# Fitting a nanobody to a helical surface of mixed polarity

How can a binder cover nonpolar side chains while also satisfying the charges beside them? That is the problem posed by this site on a C_GCAxxG_C_C family protein from Desulfovibrionaceae, where helices present leucines and a tyrosine among acidic residues and arginines. All structures and outcomes here are computed predictions, plausible but untested by experiment.

Target sequence: MSCAQALATTYADLVGLREEQAKALASGFGLGMGRKQTCGALTVALMLSGLAGKGDACASLMDAFEKEMGSTQCAFFVDQFGYSRCRDLLRFVSRQLNERAFG

Starting nanobody: DVQLVESGGGLVQAGGSLRLSCAASGFTFRPYAMYWGRQAPGKGREWVSGIRWDGGDTAYASSVKGRFTISRDNAKNTLYLQMNNLKPEDTALYYCVKPRRIVLFIEDVDLDDAYWGQGTQVTVSS

Modelled complex:
Amino acid sequence: MSCAQALATTYADLVGLREEQAKALASGFGLGMGRKQTCGALTVALMLSGLAGKGDACASLMDAFEKEMGSTQCAFFVDQFGYSRCRDLLRFVSRQLNERAFG
Amino acid sequence: DVQLVESGGGLVQAGGSLRLSCAASGFTFRPYAMYWGRQAPGKGREWVSGIRWDGGDTAYASSVKGRFTISRDNAKNTLYLQMNNLKPEDTALYYCVKPRRIVLFIEDVDLDDAYWGQGTQVTVSS
Repeated sequence: MSCAQALATTYADLVGLREEQAKALASGFGLGMGRKQTCGALTVALMLSGLAGKGDACASLMDAFEKEMGSTQCAFFVDQFGYSRCRDLLRFVSRQLNERAFG
Repeated sequence: DVQLVESGGGLVQAGGSLRLSCAASGFTFRPYAMYWGRQAPGKGREWVSGIRWDGGDTAYASSVKGRFTISRDNAKNTLYLQMNNLKPEDTALYYCVKPRRIVLFIEDVDLDDAYWGQGTQVTVSS
């Protein structure tokens, strides 16, 4: 299960998704949509925010992620660090979701 | 309101077993990592065990590893602690603990910023 899927399945109940729906929706965002583009954890955080009625804050979340983590792009992390930053990226987006959408 | 109601404590001989339960209500149970904590007489609160929302990751204090097993039933909003081979040192008030926030990794809990139940007393006689 990818980082994107782990994030989506954890929050599934809070946004009205079944676990299998959350896995399916997140399945395309691993490795930056397969092209090392936008981090899948960040993309799923944006989707979860939208389902929680907080979609207007997407640019703010993107900016916060870039400022704190250094980039929004998977290539930045993978090419320099491999997968060693994955837990830190997940911790950051989960904290942002908790503060912005889920109290 | 968050409510955590522990049960299953009691008096037991050393070497015996008990199973604790925690009935949770007042919040969406499934996404939260859940924990057991305890407080021995004259001592501060200490964590005992933690479990991820899906039961796929568990952790234990070194003093209880191999003897205690944490589990959960998300359909019943219930957390469990199976305690085997009990020792006098396990005598404590045992608490169900809910973190204030969802954590993806059970080691990230802040026990000072969490909800603790009323506790259930476990007394182990020698």

Numbering is sequential along each chain, not by an antibody scheme, and residues belong to the binder unless assigned to the target. Initially, CDR1 meets target Thr9, Asp13, Leu14 and Glu19, CDR2 lies by target Thr10, and CDR3 reaches from that same helix to the one carrying target Arg87, Arg91 and Asn98. Each trial mutates the parent sequence, meaning the best design so far, and only improvements are carried forward.

## Trial 1

Is leucine in place of Trp53 expected to keep, gain or lose binding? It is likely to gain binding, and Leu53 enters the parent sequence.

In CDR2, tryptophan lies against target Thr9, Thr10 and Glu19 and hydrogen-bonds to Thr10. Leucine touches only target Thr10, while Pro31 gains contact with target Asp13 and Asp54 comes near the like-charged target Glu19. The smaller residue may let CDR1 settle closer, but the contacts alone do not explain the gain.

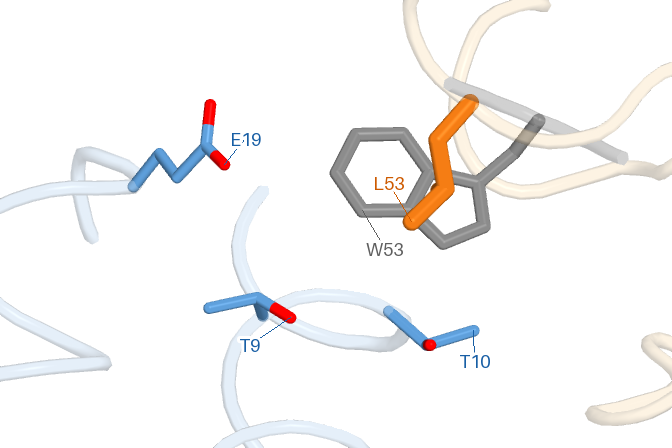
Leucine (orange) in place of Trp53 (gray), with target Thr9, Thr10 and Glu19 in blue. These views use one predicted model apiece and draw its polar contacts as dashes; the text goes by what most predictions agree on, which may be fewer bonds.

## Trial 2

Can a variant with leucine in place of Pro31, lysine in place of Arg101 and leucine in place of Phe105 out-bind the parent sequence? No, it is predicted to fall far short.

In the parent, Pro31 rests on target Asp13 and Leu14, Arg101 meets target Asn98 and Gly103, and Phe105 covers target Arg87, Leu90 and Arg91. The variant cannot be placed reliably, and no single mutation can be blamed.

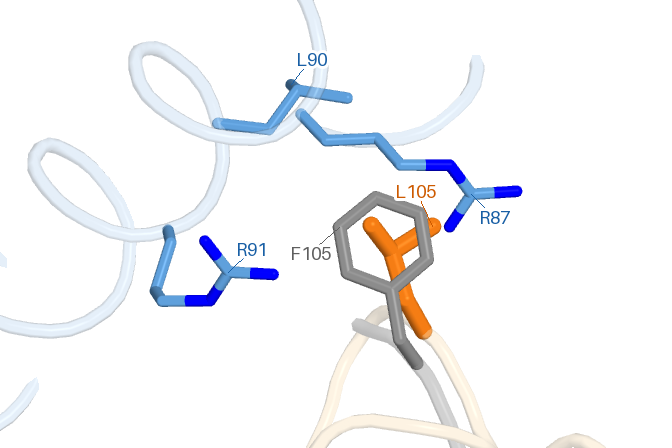
Leucine in place of Phe105, with target Arg87, Leu90 and Arg91.

## Trial 3

Is histidine in place of Arg30 neutral for binding? No, it is predicted to be severely detrimental.

This CDR1 arginine forms salt bridges with target Asp13 and Glu19 and a hydrogen bond to the backbone of target Thr9. With histidine, no dependable binding geometry emerges. Being shorter and mostly uncharged, it probably cannot span the same partners.

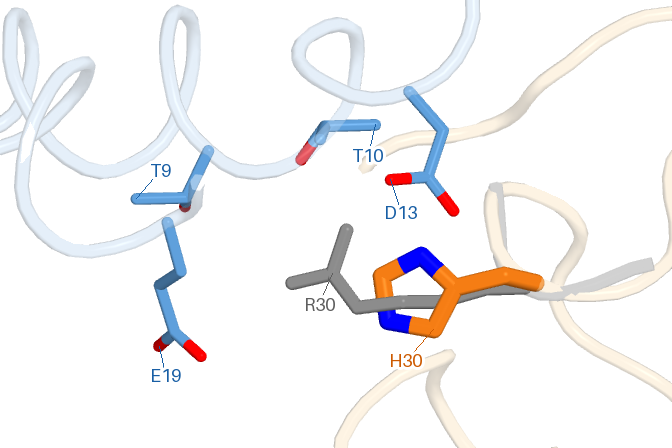
Histidine in place of Arg30, with target Thr9, Thr10, Asp13 and Glu19.

## Trial 4

Does threonine in place of Arg101 affect modelled binding? It doesn't appear to, so the parent sequence stands.

Threonine keeps this CDR3 position against target Asn98 but gives up the hydrogen bond to the backbone of target Gly103. That bond, at the very end of the target chain, seems to contribute little.

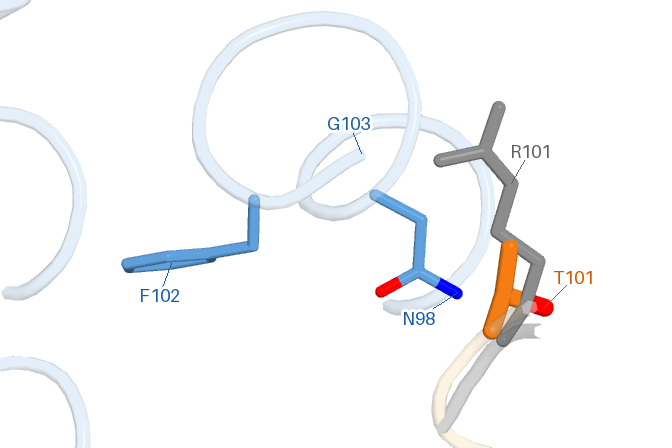
Threonine in place of Arg101, with target Asn98, Phe102 and Gly103.

## Trial 5

With valine in place of Ile102 and methionine in place of Leu104, does the binder hold on as well as before? Yes, and it is predicted to do even better, so both mutations are kept.

Valine preserves isoleucine's contact with target Tyr11 and its backbone hydrogen bond to target Asn98. Methionine still meets target Leu7, Thr10 and Leu90, but trades target Ser94 for Ala6. Its flexible chain may fit better between the helices, although the effects of the two mutations cannot be separated.

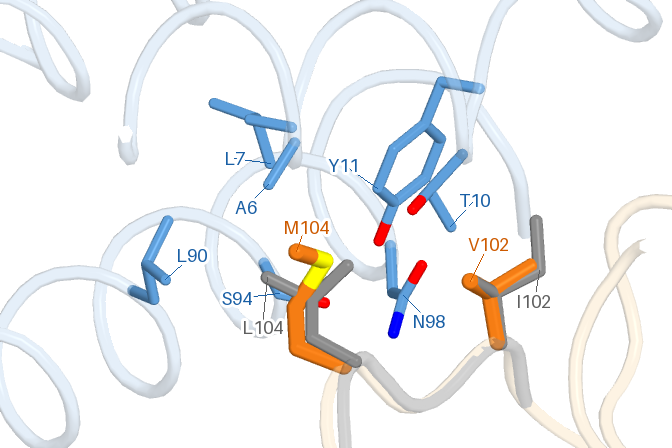
Methionine in place of Leu104 and valine in place of Ile102, with target Ala6, Leu7, Thr10, Tyr11, Leu90, Ser94 and Asn98.

## Trial 6

Should we expect leucine in place of Arg30, isoleucine in place of Arg100 and tyrosine in place of Asp108 to keep, gain or lose binding? A large loss is predicted.

No trustworthy complex emerges. Leucine cannot reproduce Arg30's salt bridges, nor tyrosine the one between Asp108 and target Arg91. Since Arg100 only grazes target Gly103, those lost charge pairs are the likelier cause.

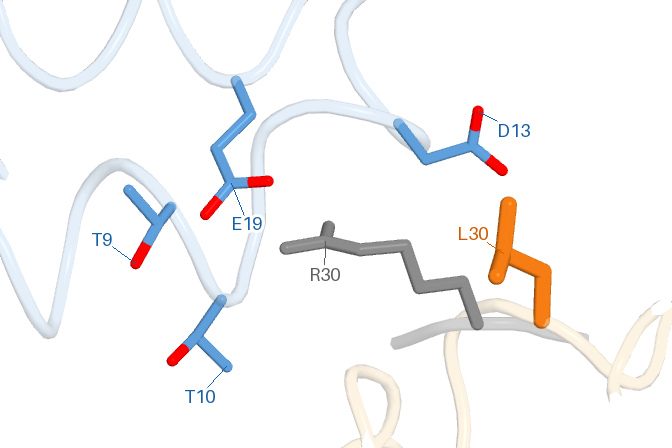
Leucine in place of Arg30, with target Thr9, Thr10, Asp13 and Glu19.

## Trial 7

Can a variant with phenylalanine in place of Pro31 and lysine in place of Arg100 out-bind the parent sequence? No, its computed binding falls far short.

Its position on the target is uncertain. Proline stiffens CDR1 and sits against target Asp13 and Leu14, where a bulky aromatic ring may not fit. The lysine is a milder mutation, preserving charge at the edge of the interface.

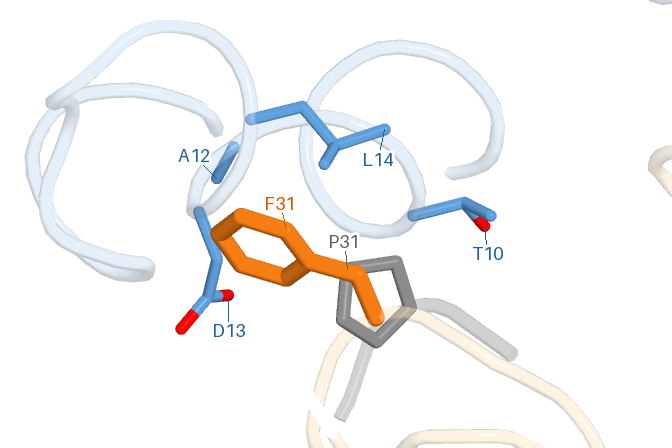
Phenylalanine in place of Pro31, laid onto the parent's pose, with target Thr10, Ala12, Asp13 and Leu14.

## Trial 8

Are phenylalanine in place of Leu53, serine in place of Asp54 and valine in place of Phe105 neutral together? No, they are predicted to be detrimental.

Phe53 adds contact with target Thr9, and Ser54 removes a like charge near target Glu19. Val105, however, reaches only target Arg87, leaving Leu90 and Arg91. Glu107 also loses its salt bridge to target Arg91, and Thr28 leaves target Leu14. Losing the broad ring at position 105 plausibly outweighs any benefit in CDR2.

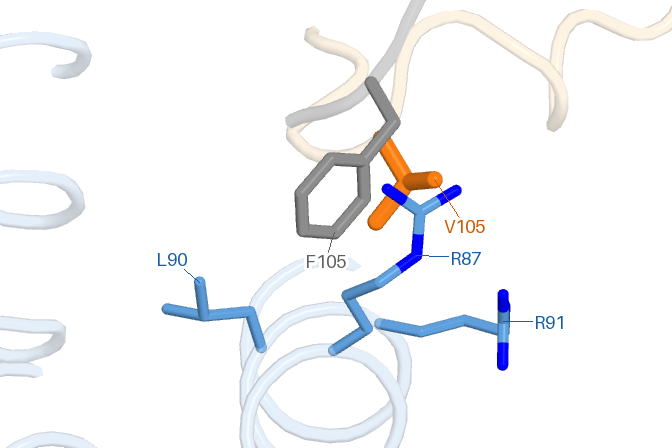
Valine in place of Phe105, with target Arg87, Leu90 and Arg91.

## Trial 9

Do serine in place of Pro31, asparagine in place of Arg52 and asparagine in place of Val103 affect binding? They seem to: predicted binding weakens greatly.

Serine exchanges proline's packing for a hydrogen bond to target Asp13. Neither asparagine makes a lasting contact, whereas Arg52 hydrogen-bonds to target Thr10 and Val103 brushes it. Arg30 also loses target Thr9 and Glu19, suggesting that proline may help position its neighbor.

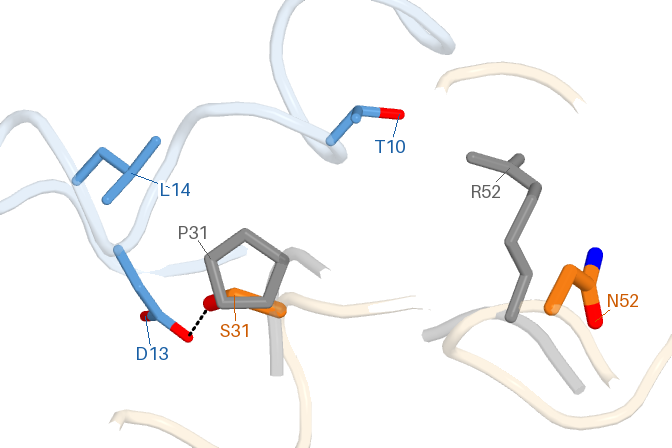
Serine in place of Pro31 and asparagine in place of Arg52, with target Thr10, Asp13 and Leu14.

## Trial 10

With only lysine in place of Arg100, does the binder hold on as well as before? Yes, about as well in the prediction, and the parent sequence is unchanged.

Arginine's glancing contact with target Gly103 disappears at no evident cost. This points to phenylalanine at position 31 as the damaging mutation in trial 7.

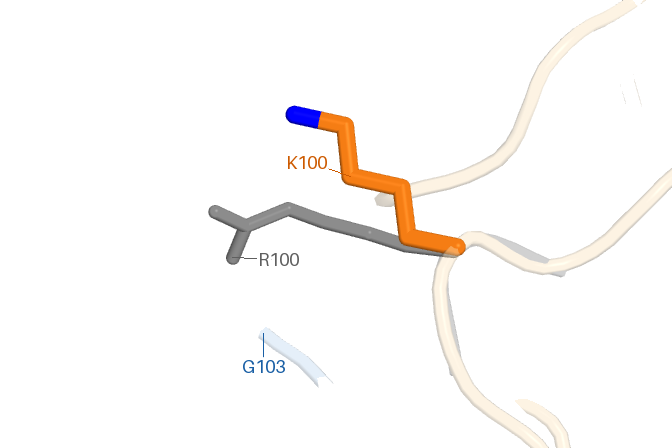
Lysine in place of Arg100, with target Gly103.

## Trial 11

Is a variant with isoleucine in place of Thr28, serine in place of Arg52 and lysine in place of Arg101 expected to keep, gain or lose binding? It is likely to keep it, and none of the mutations is adopted.

Ile28 touches target Asp13 as well as Leu14. Ser52 loses the hydrogen bond to target Thr10, and Lys101 stays against target Asn98 without arginine's bond to its backbone. Either these bonds matter little or gains elsewhere offset them.

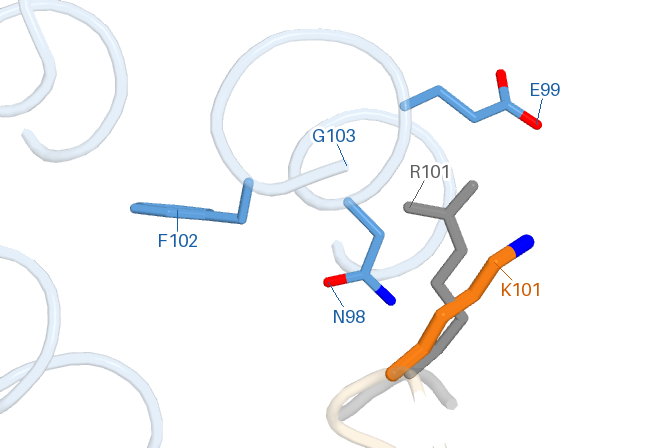
Lysine in place of Arg101, with target Asn98, Glu99, Phe102 and Gly103.

## Trial 12

Can a variant with histidine in place of Arg30 and isoleucine in place of Phe105 out-bind the parent sequence? No, it is modelled as far weaker.

Histidine hydrogen-bonds to target Asp13, but arginine's salt bridges and its bond to target Thr9 are gone. Isoleucine misses target Leu90, and Glu107 parts from target Arg91. Trial 3 suggests that histidine alone could account for the loss, so isoleucine's share is unknown.

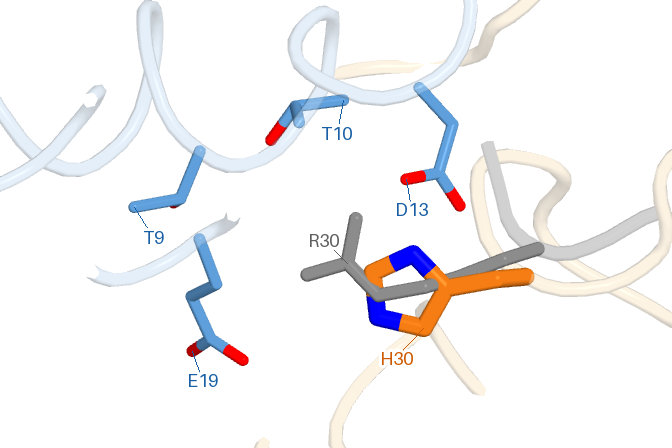
Histidine in place of Arg30, with target Thr9, Thr10, Asp13 and Glu19.

## Trial 13

Are threonine in place of Arg52, asparagine in place of Leu53 and tyrosine in place of Val102 neutral for binding? No, the computed effect is strongly detrimental.

In the parent, both CDR2 residues meet target Thr10, and Val102 lies against target Tyr11. Tyrosine might crowd that spot and strain the backbone bond to target Asn98, but without a reliable structure this remains conjecture.

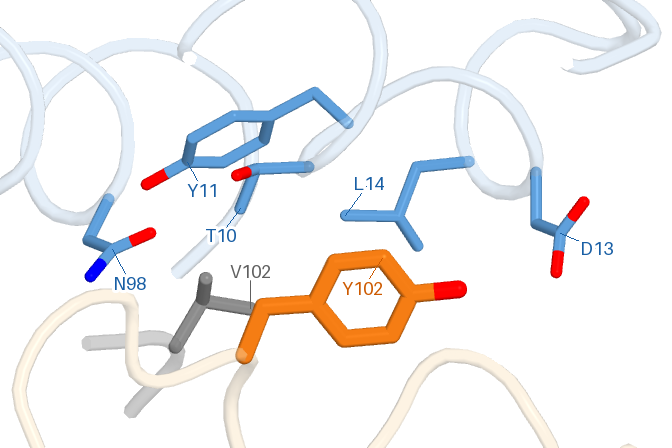
Tyrosine in place of Val102, with target Thr10, Tyr11, Asp13, Leu14 and Asn98.

## Trial 14

Do tyrosine in place of Arg101 and aspartate in place of Phe105 affect binding? They seem to: modelled binding drops sharply.

Tyr101 lies against target Asn98 and Gly103 without arginine's hydrogen bond. Asp105 forms salt bridges with target Arg87 and Arg91, but the ring's packing vanishes, as does the bridge from Glu107 to target Arg91. Charge pairs must compete with water, and here they probably cannot repay the lost nonpolar contact.

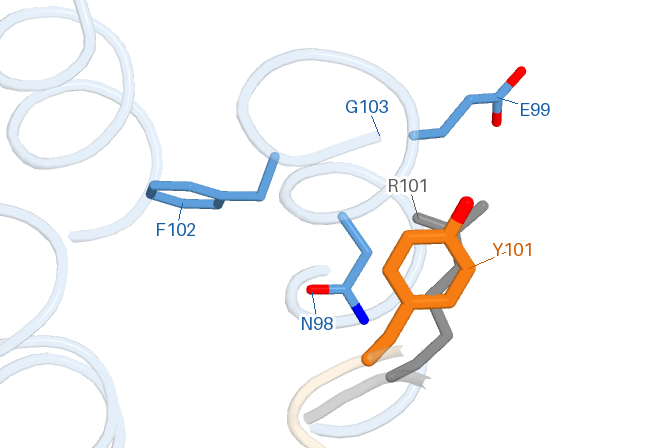
Tyrosine in place of Arg101, with target Asn98, Glu99, Phe102 and Gly103.

## Trial 15

With isoleucine in place of Thr28, glycine in place of Asp54 and aspartate in place of Gly56, does the binder hold on as well as before? Yes, and it is predicted to hold better, so all three join the parent sequence.

Ile28 again adds target Asp13 to its contact with Leu14, and Arg101 now rests against target Gly103. Gly54 removes the negative charge near target Glu19, while position 56 stays clear of the target. Better packing and less repulsion may both help, but trial 11 shares those features without a gain, so no single mutation earns the credit.

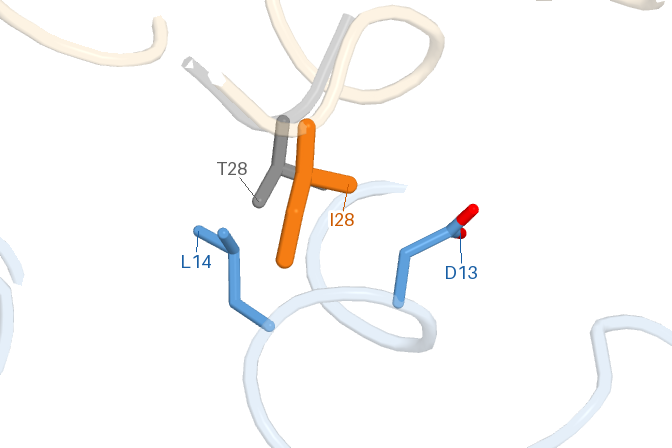
Isoleucine in place of Thr28, with target Asp13 and Leu14.

## Trial 16

Should glutamine in place of Arg30 and serine in place of Asp108 keep, gain or lose binding? They are expected to lose a great deal.

Glutamine still touches target Asp13 but makes none of arginine's salt bridges or its bond to target Thr9. Serine offers target Arg91 a hydrogen bond instead of a salt bridge. Polarity without charge appears insufficient at one or both positions.

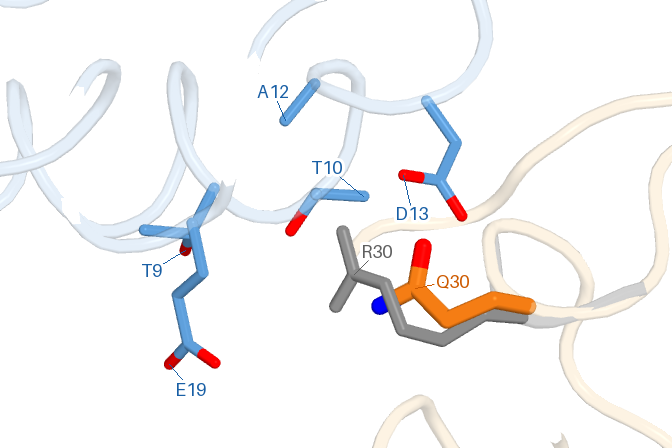
Glutamine in place of Arg30, with target Thr9, Thr10, Ala12, Asp13 and Glu19.

## Trial 17

Can a variant with phenylalanine in place of Tyr32, tyrosine in place of Arg101 and glutamine in place of Asp108 out-bind the parent sequence? No, it is predicted to fall short.

Either ring at position 32 only skims target Leu14. Tyr101 keeps contact with target Asn98 and Gly103 but loses the bonds to their backbones. Gln108 stays against target Arg91, exchanging the salt bridge for a hydrogen bond to target Ser94, and Ile28 slips off target Asp13. The lost polar interactions are a plausible cause.

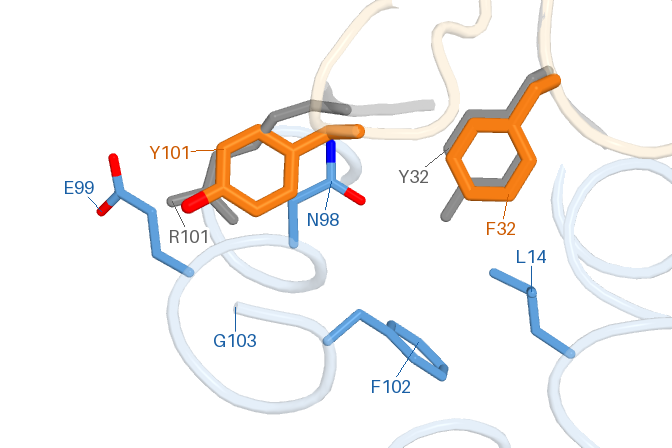
Tyrosine in place of Arg101 and phenylalanine in place of Tyr32, with target Leu14, Asn98, Glu99, Phe102 and Gly103.

## What this target wants from a binder

The best design combines the mutations of trials 1, 5 and 15. Its interface is modelled with confidence, and it is predicted to bind far better than the starting nanobody.

Final sequence: DVQLVESGGGLVQAGGSLRLSCAASGFIFRPYAMYWGRQAPGKGREWVSGIRLGGDDTAYASSVKGRFTISRDNAKNTLYLQMNNLKPEDTALYYCVKPRRVVMFIEDVDLDDAYWGQGTQVTVSS

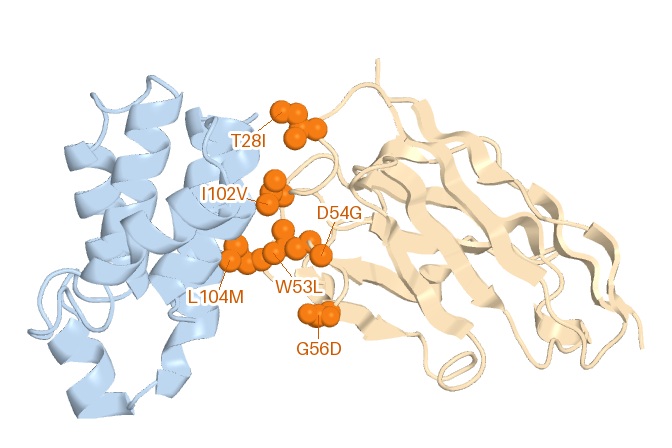
The final complex, with the target pale blue, the binder pale orange and the side chains that differ from the start as orange spheres.

In CDR1, the predictions favor arginine at position 30, long and charged enough to join target Asp13 and Glu19, followed by a compact proline at 31. Every variant replacing either fares far worse.

In CDR3, they favor nonpolar side chains across the helices: Val102 on target Tyr11, Met104 against target Leu7 and Leu90, and Phe105 over target Arg87, Leu90 and Arg91. Acidic Glu107 and Asp108 pair with those target arginines. Every variant lacking Phe105 or Asp108 fares worse, though neither is mutated alone, and Glu107 is untested.

Leucine is favored over tryptophan at 53, and Ile28, Gly54 and Asp56 are favored as a group. Lysine at 100 and threonine at 101 are tolerated. The predictions argue against removing the paired charges, adding bulk at 31, or trading the ring at 105 for a smaller or charged side chain, even one that makes new salt bridges.